The target is a bacterial DUF2958 domain-containing protein: MSNHPYEASPYLTGPAYIYITSADGLPSPQQADDDSDAVARVKLFDPNGAWTWYVAGYDPETRIAWGLVDGFEQEYGSIDMAELVAVRGALGLPIERDLYWRPCPLAKCLR
The binder is a 79-residue minibinder, and this is the starting sequence: RLRYDGPLSFEEAFLILYEERLAGRLDGLTLHIRYRDDDGDIIDEYYDIDADNYREIKSLLHNHREDYDNVIIEIYRND

Predicted starting complex, target first:
Amino acid sequence: MSNHPYEASPYLTGPAYIYITSADGLPSPQQADDDSDAVARVKLFDPNGAWTWYVAGYDPETRIAWGLVDGFEQEYGSIDMAELVAVRGALGLPIERDLYWRPCPLAKCLR
Amino acid sequence: RLRYDGPLSFEEAFLILYEERLAGRLDGLTLHIRYRDDDGDIIDEYYDIDADNYREIKSLLHNHREDYDNVIIEIYRND
């Protein structure tokens, strides 16, 4: 089984930037929402500001993720990946994936 | 140019990495990060930047932004 990118964002030049792949092993949003021990397997961040997304669930058919959204406040909720991969902040920079991230229970991502 | 003027904000550092990547000029850059660790010691870290590691460098910057206050950032070229 090949590892396939589910969510990616193109740079203006060069290869696409990869956010979520099949190898990340994310359960469905419903399964993650129902799991008190849900694990954030993917962390995304906004280089333009303080926003961070801890992703514990994902459905490639709907492109809806689920997890902890850390913006002005921390809230559990759905994440529309189609919208997120298109975000460009005030500096025009795309959202990034934290490549040092190790899977971590969502409860431990709370501030 | 041998270095960018003065210490950088995190946002400036991210922008420099983005622009230098687009220009194909990542190789030869060094990131210098100075911060105070949890024990109160001043730490200086130096990282070579290139086309293979720049994404890890962006993650490292983000994590220092989250973990420490008063981080001093410099980027310069060793040519």
């Amino acid at each position: 089984m090949s590892n396939h990118p589910y969510e990616a964002s193109p740079y203006l030049t060069g290869p696409a930037y990869i956010y979520i792949t099949s190898a990340d092993g994310l359960p469905s949003p419903q399964q993650a929402d129902d799991d008190s021990d849900a694990v954030a397997r993917v962390k995304l961040f906004d280089p333009n500001g303080a926003w961070t997304w801890y992703v514990a669930g994902y459905d490639p058919e709907t492109r809806i993720a689920w997890g902890l959204v850390d913006g002005f406040e921390q809230e559990y909720g759905s994440i529309d990946m189609a919208e997120l991969v298109a975000v460009r902040g005030a500096l025009g920079l795309p959202i990034e994936r934290d490549l040092y991230w190790r899977p971590c229970p969502l409860a431990k991502c709370l501030r | 140019r041998l270095r960018y003027d003065g210490p950088l904000s995190f946002e400036e550092a991210f922008l420099i990495l983005y622009e230098e990547r687009l220009a194909g000029r990542l190789d030869g850059l060094t990131l210098h990060i100075r911060y105070r660790d949890d024990d109160g010691d001043i730490i200086d870290e130096y990282y070579d930047i290139d086309a293979d590691n720049y994404r890890e460098i962006k993650s490292l910057l983000h994590n220092h932004r989250e973990d420490y206050d008063n981080v001093i950032i410099e980027i310069y070229r060793n040519d």

The site on the target combines strand residues Y17, I18, K43 and F45 with loop residues from Y11 to P15, around P47 and N48, and from R88 to Y100. Two binder helices cover it. On helix 1, E11 sits against target N48 and L91, F14 against F45 and P47, and Y18 against L93, while R21 hydrogen-bonds to the backbone of T13. On helix 2, R55 rests on Y17, and E56, S59 and L60 line up along L99 and Y100. K58 pairs with E96, N63 hydrogen-bonds to K43 and D98, R65 holds the backbone around P47, and E66 forms a salt bridge with K43.

Structures and outcomes alike are computed: each effect on binding is predicted from a modelled interface, and none is measured. Each trial mutates the best design so far, called the parent.

Trial 1 makes L22Y and S59R. In the parent, L22 only grazes target T13, while S59 hydrogen-bonds to the backbone of R97 and L99 and nestles against D98, L99 and Y100. Predicted binding verdict, L22Y and S59R in the binder: much worsened. The parent stays. The model gives no dependable placement for either new side chain. A likely factor is size and charge at 59, where a long, positive arginine replaces a small serine close to the target's own R97.

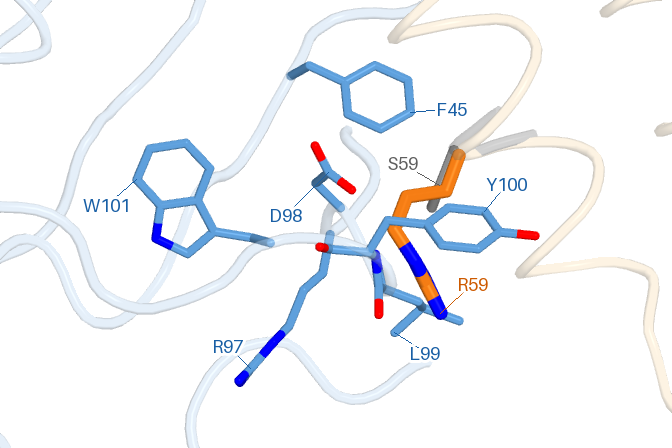
S59R laid onto the parent's pose, with the old side chain in gray, the new one in orange and target residues including R97, D98, L99 and Y100 in blue. Dashes in these pictures mark polar contacts in a single prediction; the text counts only contacts that most of the models share.

Trial 2 makes F14Q and N63D. F14 lies on F45 and P47; N63 hydrogen-bonds to K43 and D98. If F14Q and N63D go ahead, the parent is predicted to remain the better binder of the target, so it is kept. Neither replacement settles into a reliable position. Glutamine lacks the aromatic ring that F14 offers to F45 and P47, which may be part of the cost, though N63D could share it.

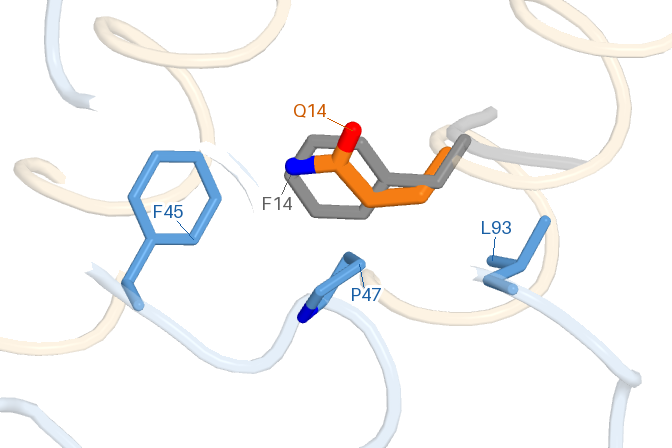
F14Q beside target residues F45, P47 and L93.

Trial 3 makes E11G and E56Q. E11 touches N48 and L91, and E56 touches L99 and Y100. Assuming the binder acquires both mutations, the complex is predicted to be about as stable as before, and the parent is retained. G11 just brushes P47 and L91, while Q56 keeps both of the old contacts. Glutamine is nearly the same size as glutamate, so the negative charge at 56 is probably not essential here.

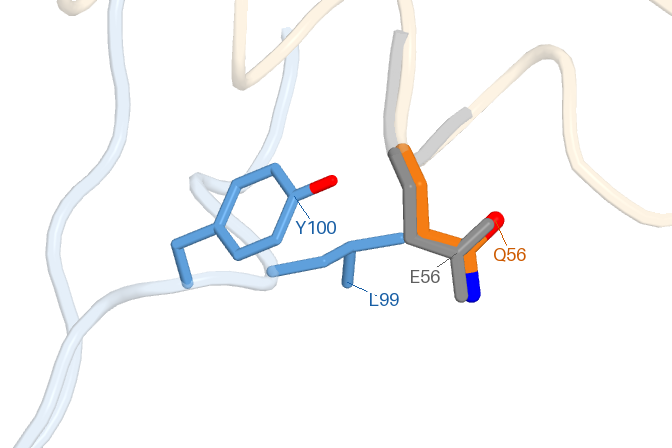
E56Q beside target residues L99 and Y100.

Trial 4 makes Y18L and L60I. Y18 sits against L93, and L60 against Y100. Introducing the pair into the binder decreases its predicted affinity for the target, and the parent carries on. Neither new side chain can be placed with confidence. Leucine is greasy enough for L93 but has neither the ring nor the hydroxyl of tyrosine, a plausible weakness; the share due to L60I is unknown.

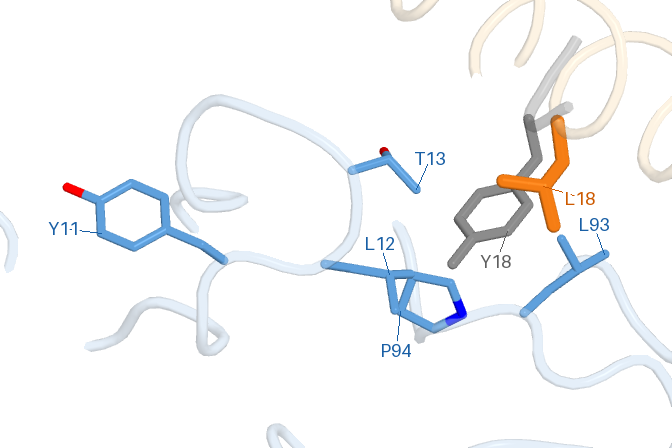
Y18L among target residues Y11, L12, T13, L93 and P94.

Trial 5 makes L15E and R21F. L15 lightly touches L91 and L93, and R21 hydrogen-bonds to the backbone of T13. Following L15E and R21F, the complex is predicted to be about equally stable, so the parent is unchanged. E15 now rests on L91, and F21 gives up the hydrogen bond but lies against P15. Elsewhere K58 gains a hydrogen bond to Y17, and E66 one to T52. Contact between an aromatic ring and a proline may offset the lost hydrogen bond.

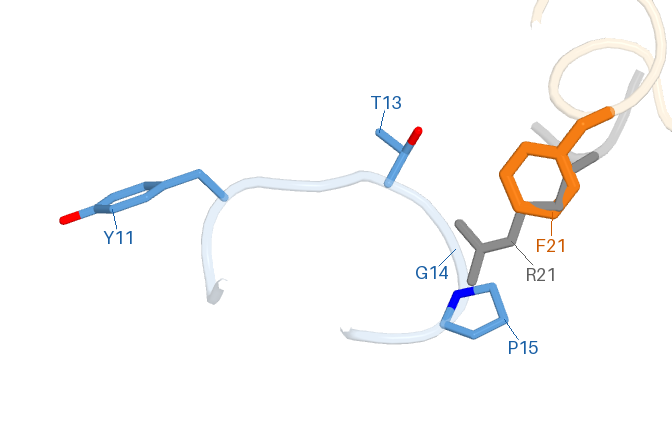
R21F beside target residues Y11, T13, G14 and P15.

Trial 6 makes Y54H and S59A. Y54 makes slight contact with Y11; S59 has its hydrogen bonds to the backbone of R97 and L99 and its contacts with D98, L99 and Y100. After Y54H and S59A, the binder is expected to show near parity in affinity with the parent, which stays in place. H54 still makes only slight contact with Y11. A59 keeps D98 and Y100 without the hydrogen bonds, R55 picks up L99, and R65 loses its hydrogen bonds to the backbone of D46 and P47. Alanine is as compact as serine, which may be why the site tolerates it.

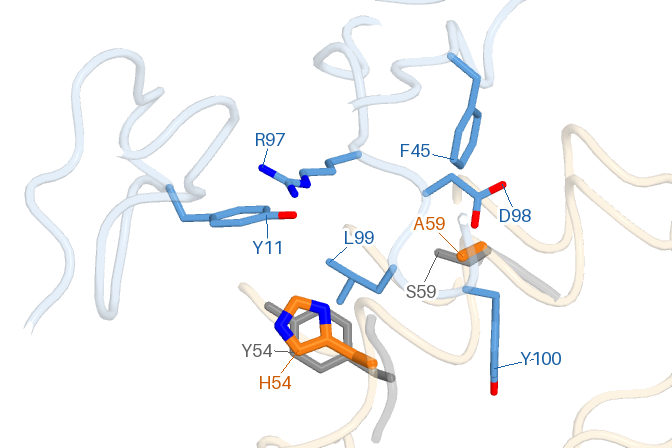
S59A and Y54H, with target residues Y11, F45, R97, D98, L99 and Y100.

Trial 7 makes K58N and H62Y. K58 hydrogen-bonds to Y11 and both touches and salt-bridges E96, while H62 leans on F45. Predicted binding verdict, K58N and H62Y in the binder: worsened. The parent remains. The model is unsure where either new side chain goes. Asparagine is much shorter than lysine and may fall short of E96, but the bulkier tyrosine at 62 could equally be at fault.

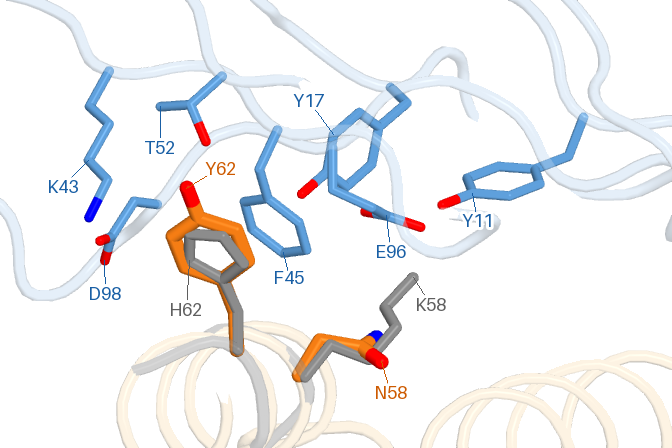
H62Y and K58N laid onto the parent's pose, near target residues Y11, F45, E96 and D98.

Trial 8 makes Y18I and R21Y. Y18 covers L93, and R21 hydrogen-bonds to the backbone of T13. If both mutations go ahead, the parent is predicted to be the better binder of the target, and it is kept. No trustworthy arrangement emerges for I18 or Y21. Isoleucine, like leucine in trial 4, removes the ring and hydroxyl at 18, which is a reasonable suspicion rather than a proven cause.

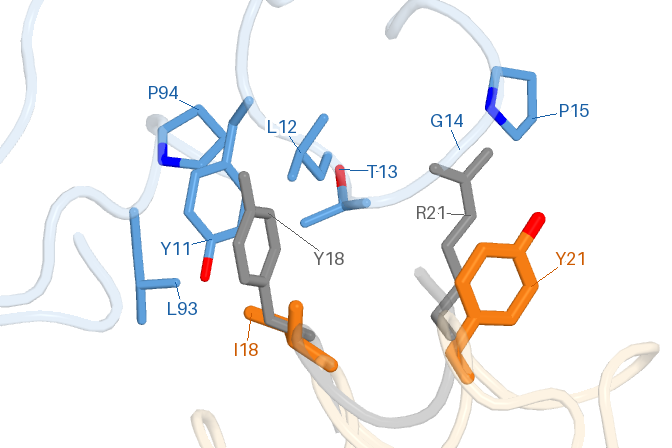
Y18I and R21Y among target residues Y11, T13, P15, L93 and P94.

Trial 9 makes E11F and F14I. E11 borders N48 and L91, and F14 covers F45 and P47. Assuming the binder acquires E11F and F14I, the complex is predicted to be less stable, so the parent holds. Both new side chains are left without a clear position. Isoleucine is hydrophobic but not aromatic, so the loss may again reflect the missing ring at 14, with E11F as a possible contributor.

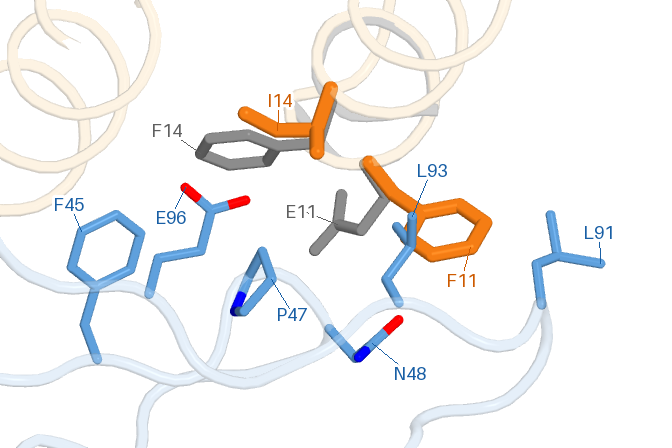
E11F and F14I near target residues F45, P47, N48, L91 and L93.

Trial 10 makes E11K and S59V. E11 is next to N48 and L91, and S59 sits in its pocket of R97, D98, L99 and Y100. Introducing the pair into the binder decreases its predicted affinity for the target, and the parent is not replaced. Neither K11 nor V59 is modelled with any certainty. Valine lacks serine's hydroxyl, but so does alanine, which held level in trial 6. Its extra, branched bulk is therefore the likelier problem at 59, if the fault lies there at all.

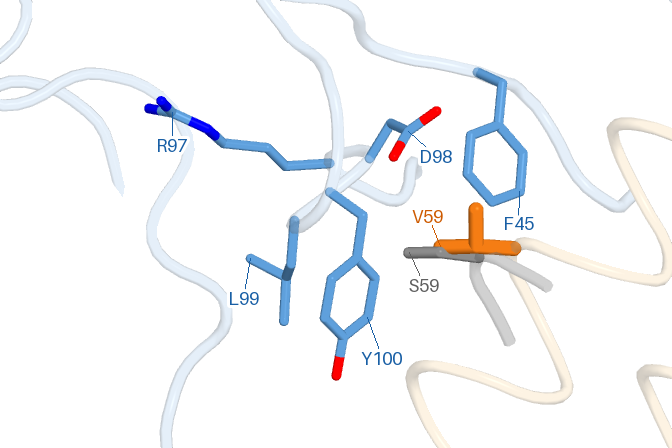
S59V beside target residues F45, R97, D98, L99 and Y100.

Trial 11 makes L60I and R65Y. L60 presses on Y100, and R65 hydrogen-bonds to the backbone of D46, P47 and G49. Following L60I and R65Y, the complex is predicted to be less stable, and the parent stands. The new contacts cannot be read reliably. Tyrosine has a single hydroxyl where arginine has several hydrogen-bonding groups, so it probably cannot replace R65's grip on the backbone. L60I has now appeared in two losing pairs, never alone.

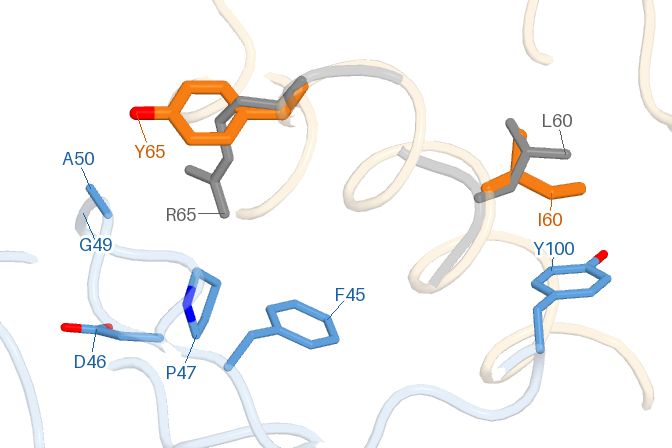
R65Y and L60I laid onto the parent's pose, near target residues D46, P47, G49 and Y100.

Trial 12 makes D52E and K58M. D52, in a loop, has no lasting contact with the target; K58 has its hydrogen bond to Y11 and its salt bridge with E96. After D52E and K58M, the binder is expected to show a large gain in affinity over the parent, and the double mutant becomes the new parent. E52 still makes no lasting contact. M58 keeps touching E96 but loses the polar bonds, while R21 reaches Y17 and R55 hydrogen-bonds to the backbone of I18. Methionine is about as long as lysine without its charge, which may suit the spot, but the contacts alone do not explain so large a gain.

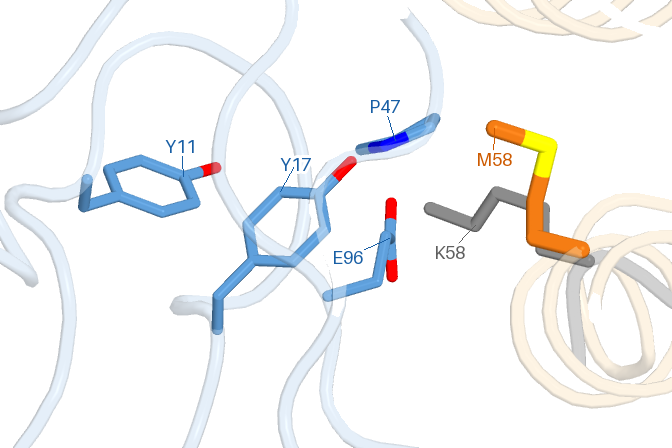
K58M beside target residues Y11, Y17, P47 and E96.

Trial 13 makes E11W and R65V. In this parent E11 only skims P47 and N48, while R65 still hydrogen-bonds to the backbone of D46, P47 and G49. Predicted binding verdict, E11W and R65V in the binder: much worsened. The parent from trial 12 stays. W11 and V65 both lack a dependable pose. Valine's side chain cannot hydrogen-bond at all, so losing R65's hold on the backbone is a likely cost, while the large tryptophan may add its own.

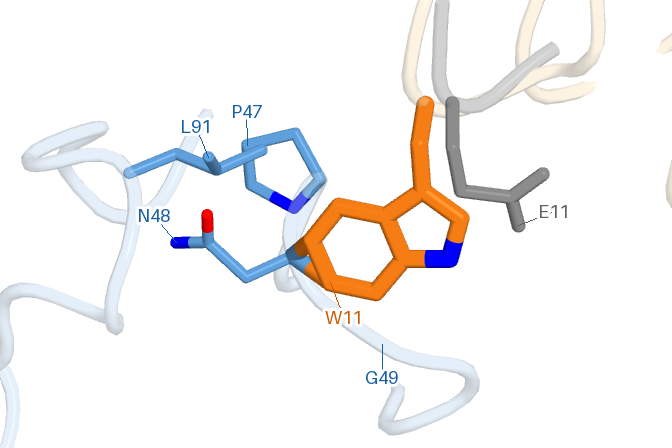
E11W near target residues P47, N48, G49 and L91.

Trial 14 makes R21N and E56V. R21 hydrogen-bonds to the backbone of T13 and lies on Y17; E56 touches L99 and Y100. If R21N and E56V go ahead, the parent is predicted to be the better binder by a wide margin, and it is kept. N21 reaches nothing on the target consistently, V56 keeps only Y100, and R55 loses its hydrogen bond to the backbone of I18. Asparagine is probably too short to do arginine's work at 21.

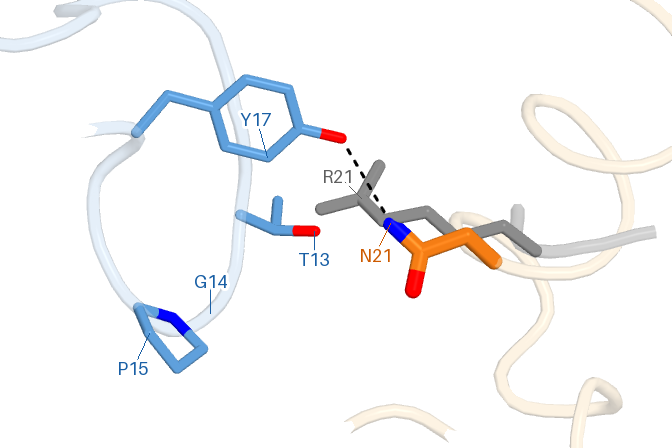
R21N near target residues T13, G14, P15 and Y17.

Trial 15 makes F14Y and R55Q. F14 covers F45 and P47; R55 lies on Y17, hydrogen-bonds to the backbone of I18 and forms a salt bridge with E96. Assuming the binder acquires F14Y and R55Q, the complex is predicted to be far more stable, and this version becomes the parent. Y14 keeps P47 but not F45. Q55 keeps Y17 and the I18 hydrogen bond, adds L99 and drops the salt bridge. E11 now touches L91, and R21 trades Y17 for Y11, to which its own backbone also hydrogen-bonds. E56 loses L99, and R65 loses the backbone of D46. Tyrosine preserves the ring at 14, but these mixed changes do not account for the size of the gain.

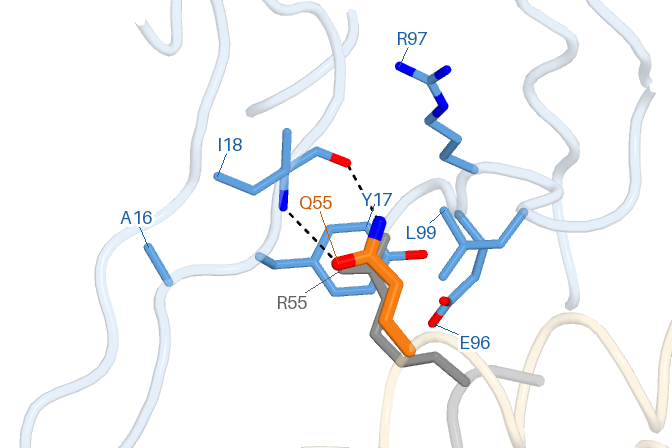
R55Q among target residues Y17, I18, E96, R97 and L99.

Trial 16 makes E11I and N63H. E11 rests on L91, and N63 hydrogen-bonds to D98. Introducing E11I and N63H into the binder increases its predicted affinity for the target, and the result is the new parent. I11 makes only light contact with P47, N48 and L91, while H63 swaps D98 for Y100. Y14 gains L93, and L15 gains L91 and L93; Q55 loses L99, and E56 loses both its contact and its hydrogen bond with Y100. Histidine's aromatic ring against Y100 may help, though E11I is not separated from it.

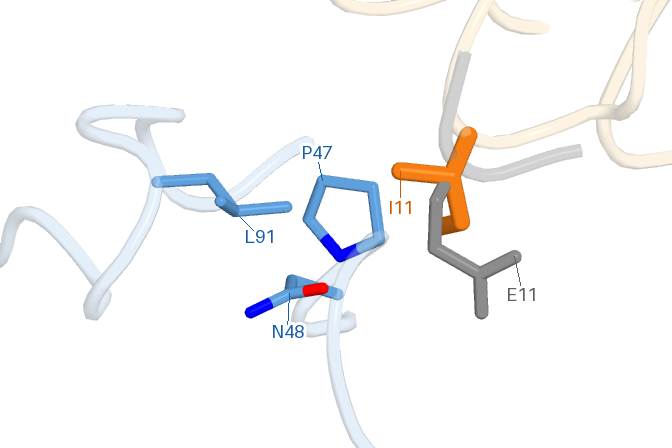
E11I beside target residues P47, N48 and L91.

Trial 17 makes Y18L and S59N. Y18 now hydrogen-bonds to R88 and covers L93 and P94; S59 hydrogen-bonds to the backbone of L99 and touches L99 and Y100. Following Y18L and S59N, the complex is predicted to be less stable, so the parent is retained. L18 keeps L93 and P94 but loses R88. N59 gains the backbone of R97 and contact with D98, Q55 touches L99, and H63 hydrogen-bonds to D98. In exchange, H62 leaves D98 and E66 loses its salt bridge with K43. Leucine has no hydroxyl to offer R88, a probable part of the loss.

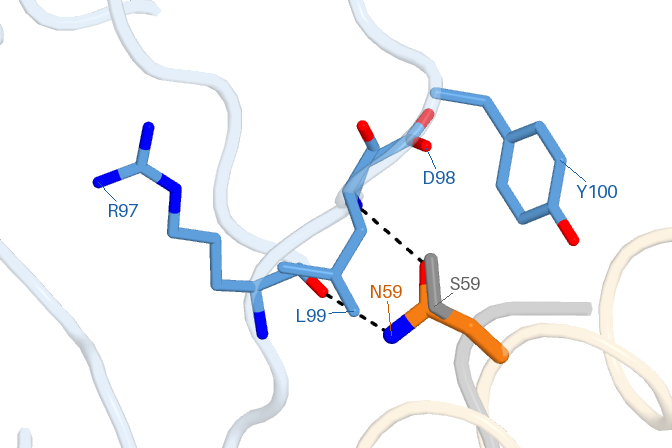
S59N beside target residues R97, D98, L99 and Y100.

The best design overall is the parent from trial 16, which carries E11I, F14Y, D52E, R55Q, K58M and N63H and is predicted to bind far better than the start: RLRYDGPLSFIEAYLILYEERLAGRLDGLTLHIRYRDDDGDIIDEYYDIDAENYQEIMSLLHHHREDYDNVIIEIYRND

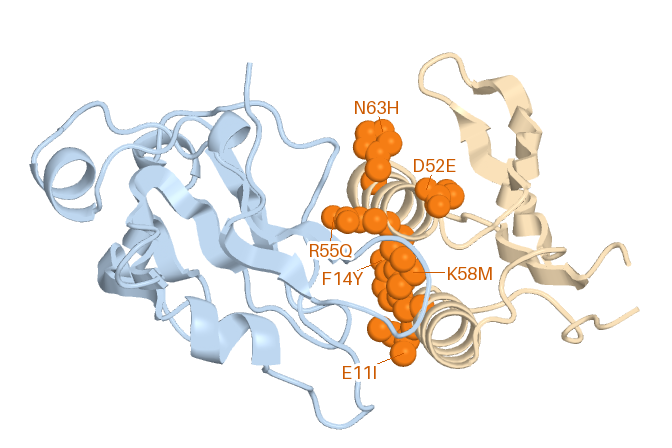
The whole complex, with the target in pale blue, the binder in pale orange and the side chains that differ from the start as orange spheres.

For this target, the predictions favor a helix 1 with an aromatic residue at 14 over P47 and L93, since tyrosine came through where glutamine and isoleucine did not. They favor keeping tyrosine at 18, over L93 and P94 and within reach of R88; leucine and isoleucine appear only in losing pairs. L15 adds a hydrophobic contact with L91 and L93, although glutamate there cost little. At 21, arginine serves the loop from Y11 to P15. Phenylalanine held level, but asparagine and tyrosine sat in losing pairs.

On helix 2, position 59 wants a small side chain beside L99 and Y100: serine or alanine, not arginine or valine, with asparagine doubtful. Position 58 seems to want length without needing charge, and 55 a polar side chain that can reach Y17 and the backbone of I18. L60 and H63 both meet Y100, and leucine at 60 is the safer choice. R65 is best left to hold the backbone at P47, and E66 to pair with K43. Position 11 is only lightly engaged, so large or positively charged residues there carry risk without clear reward. Nearly every mutation was tried with a partner, so these preferences remain predictions about positions, not proof for single changes.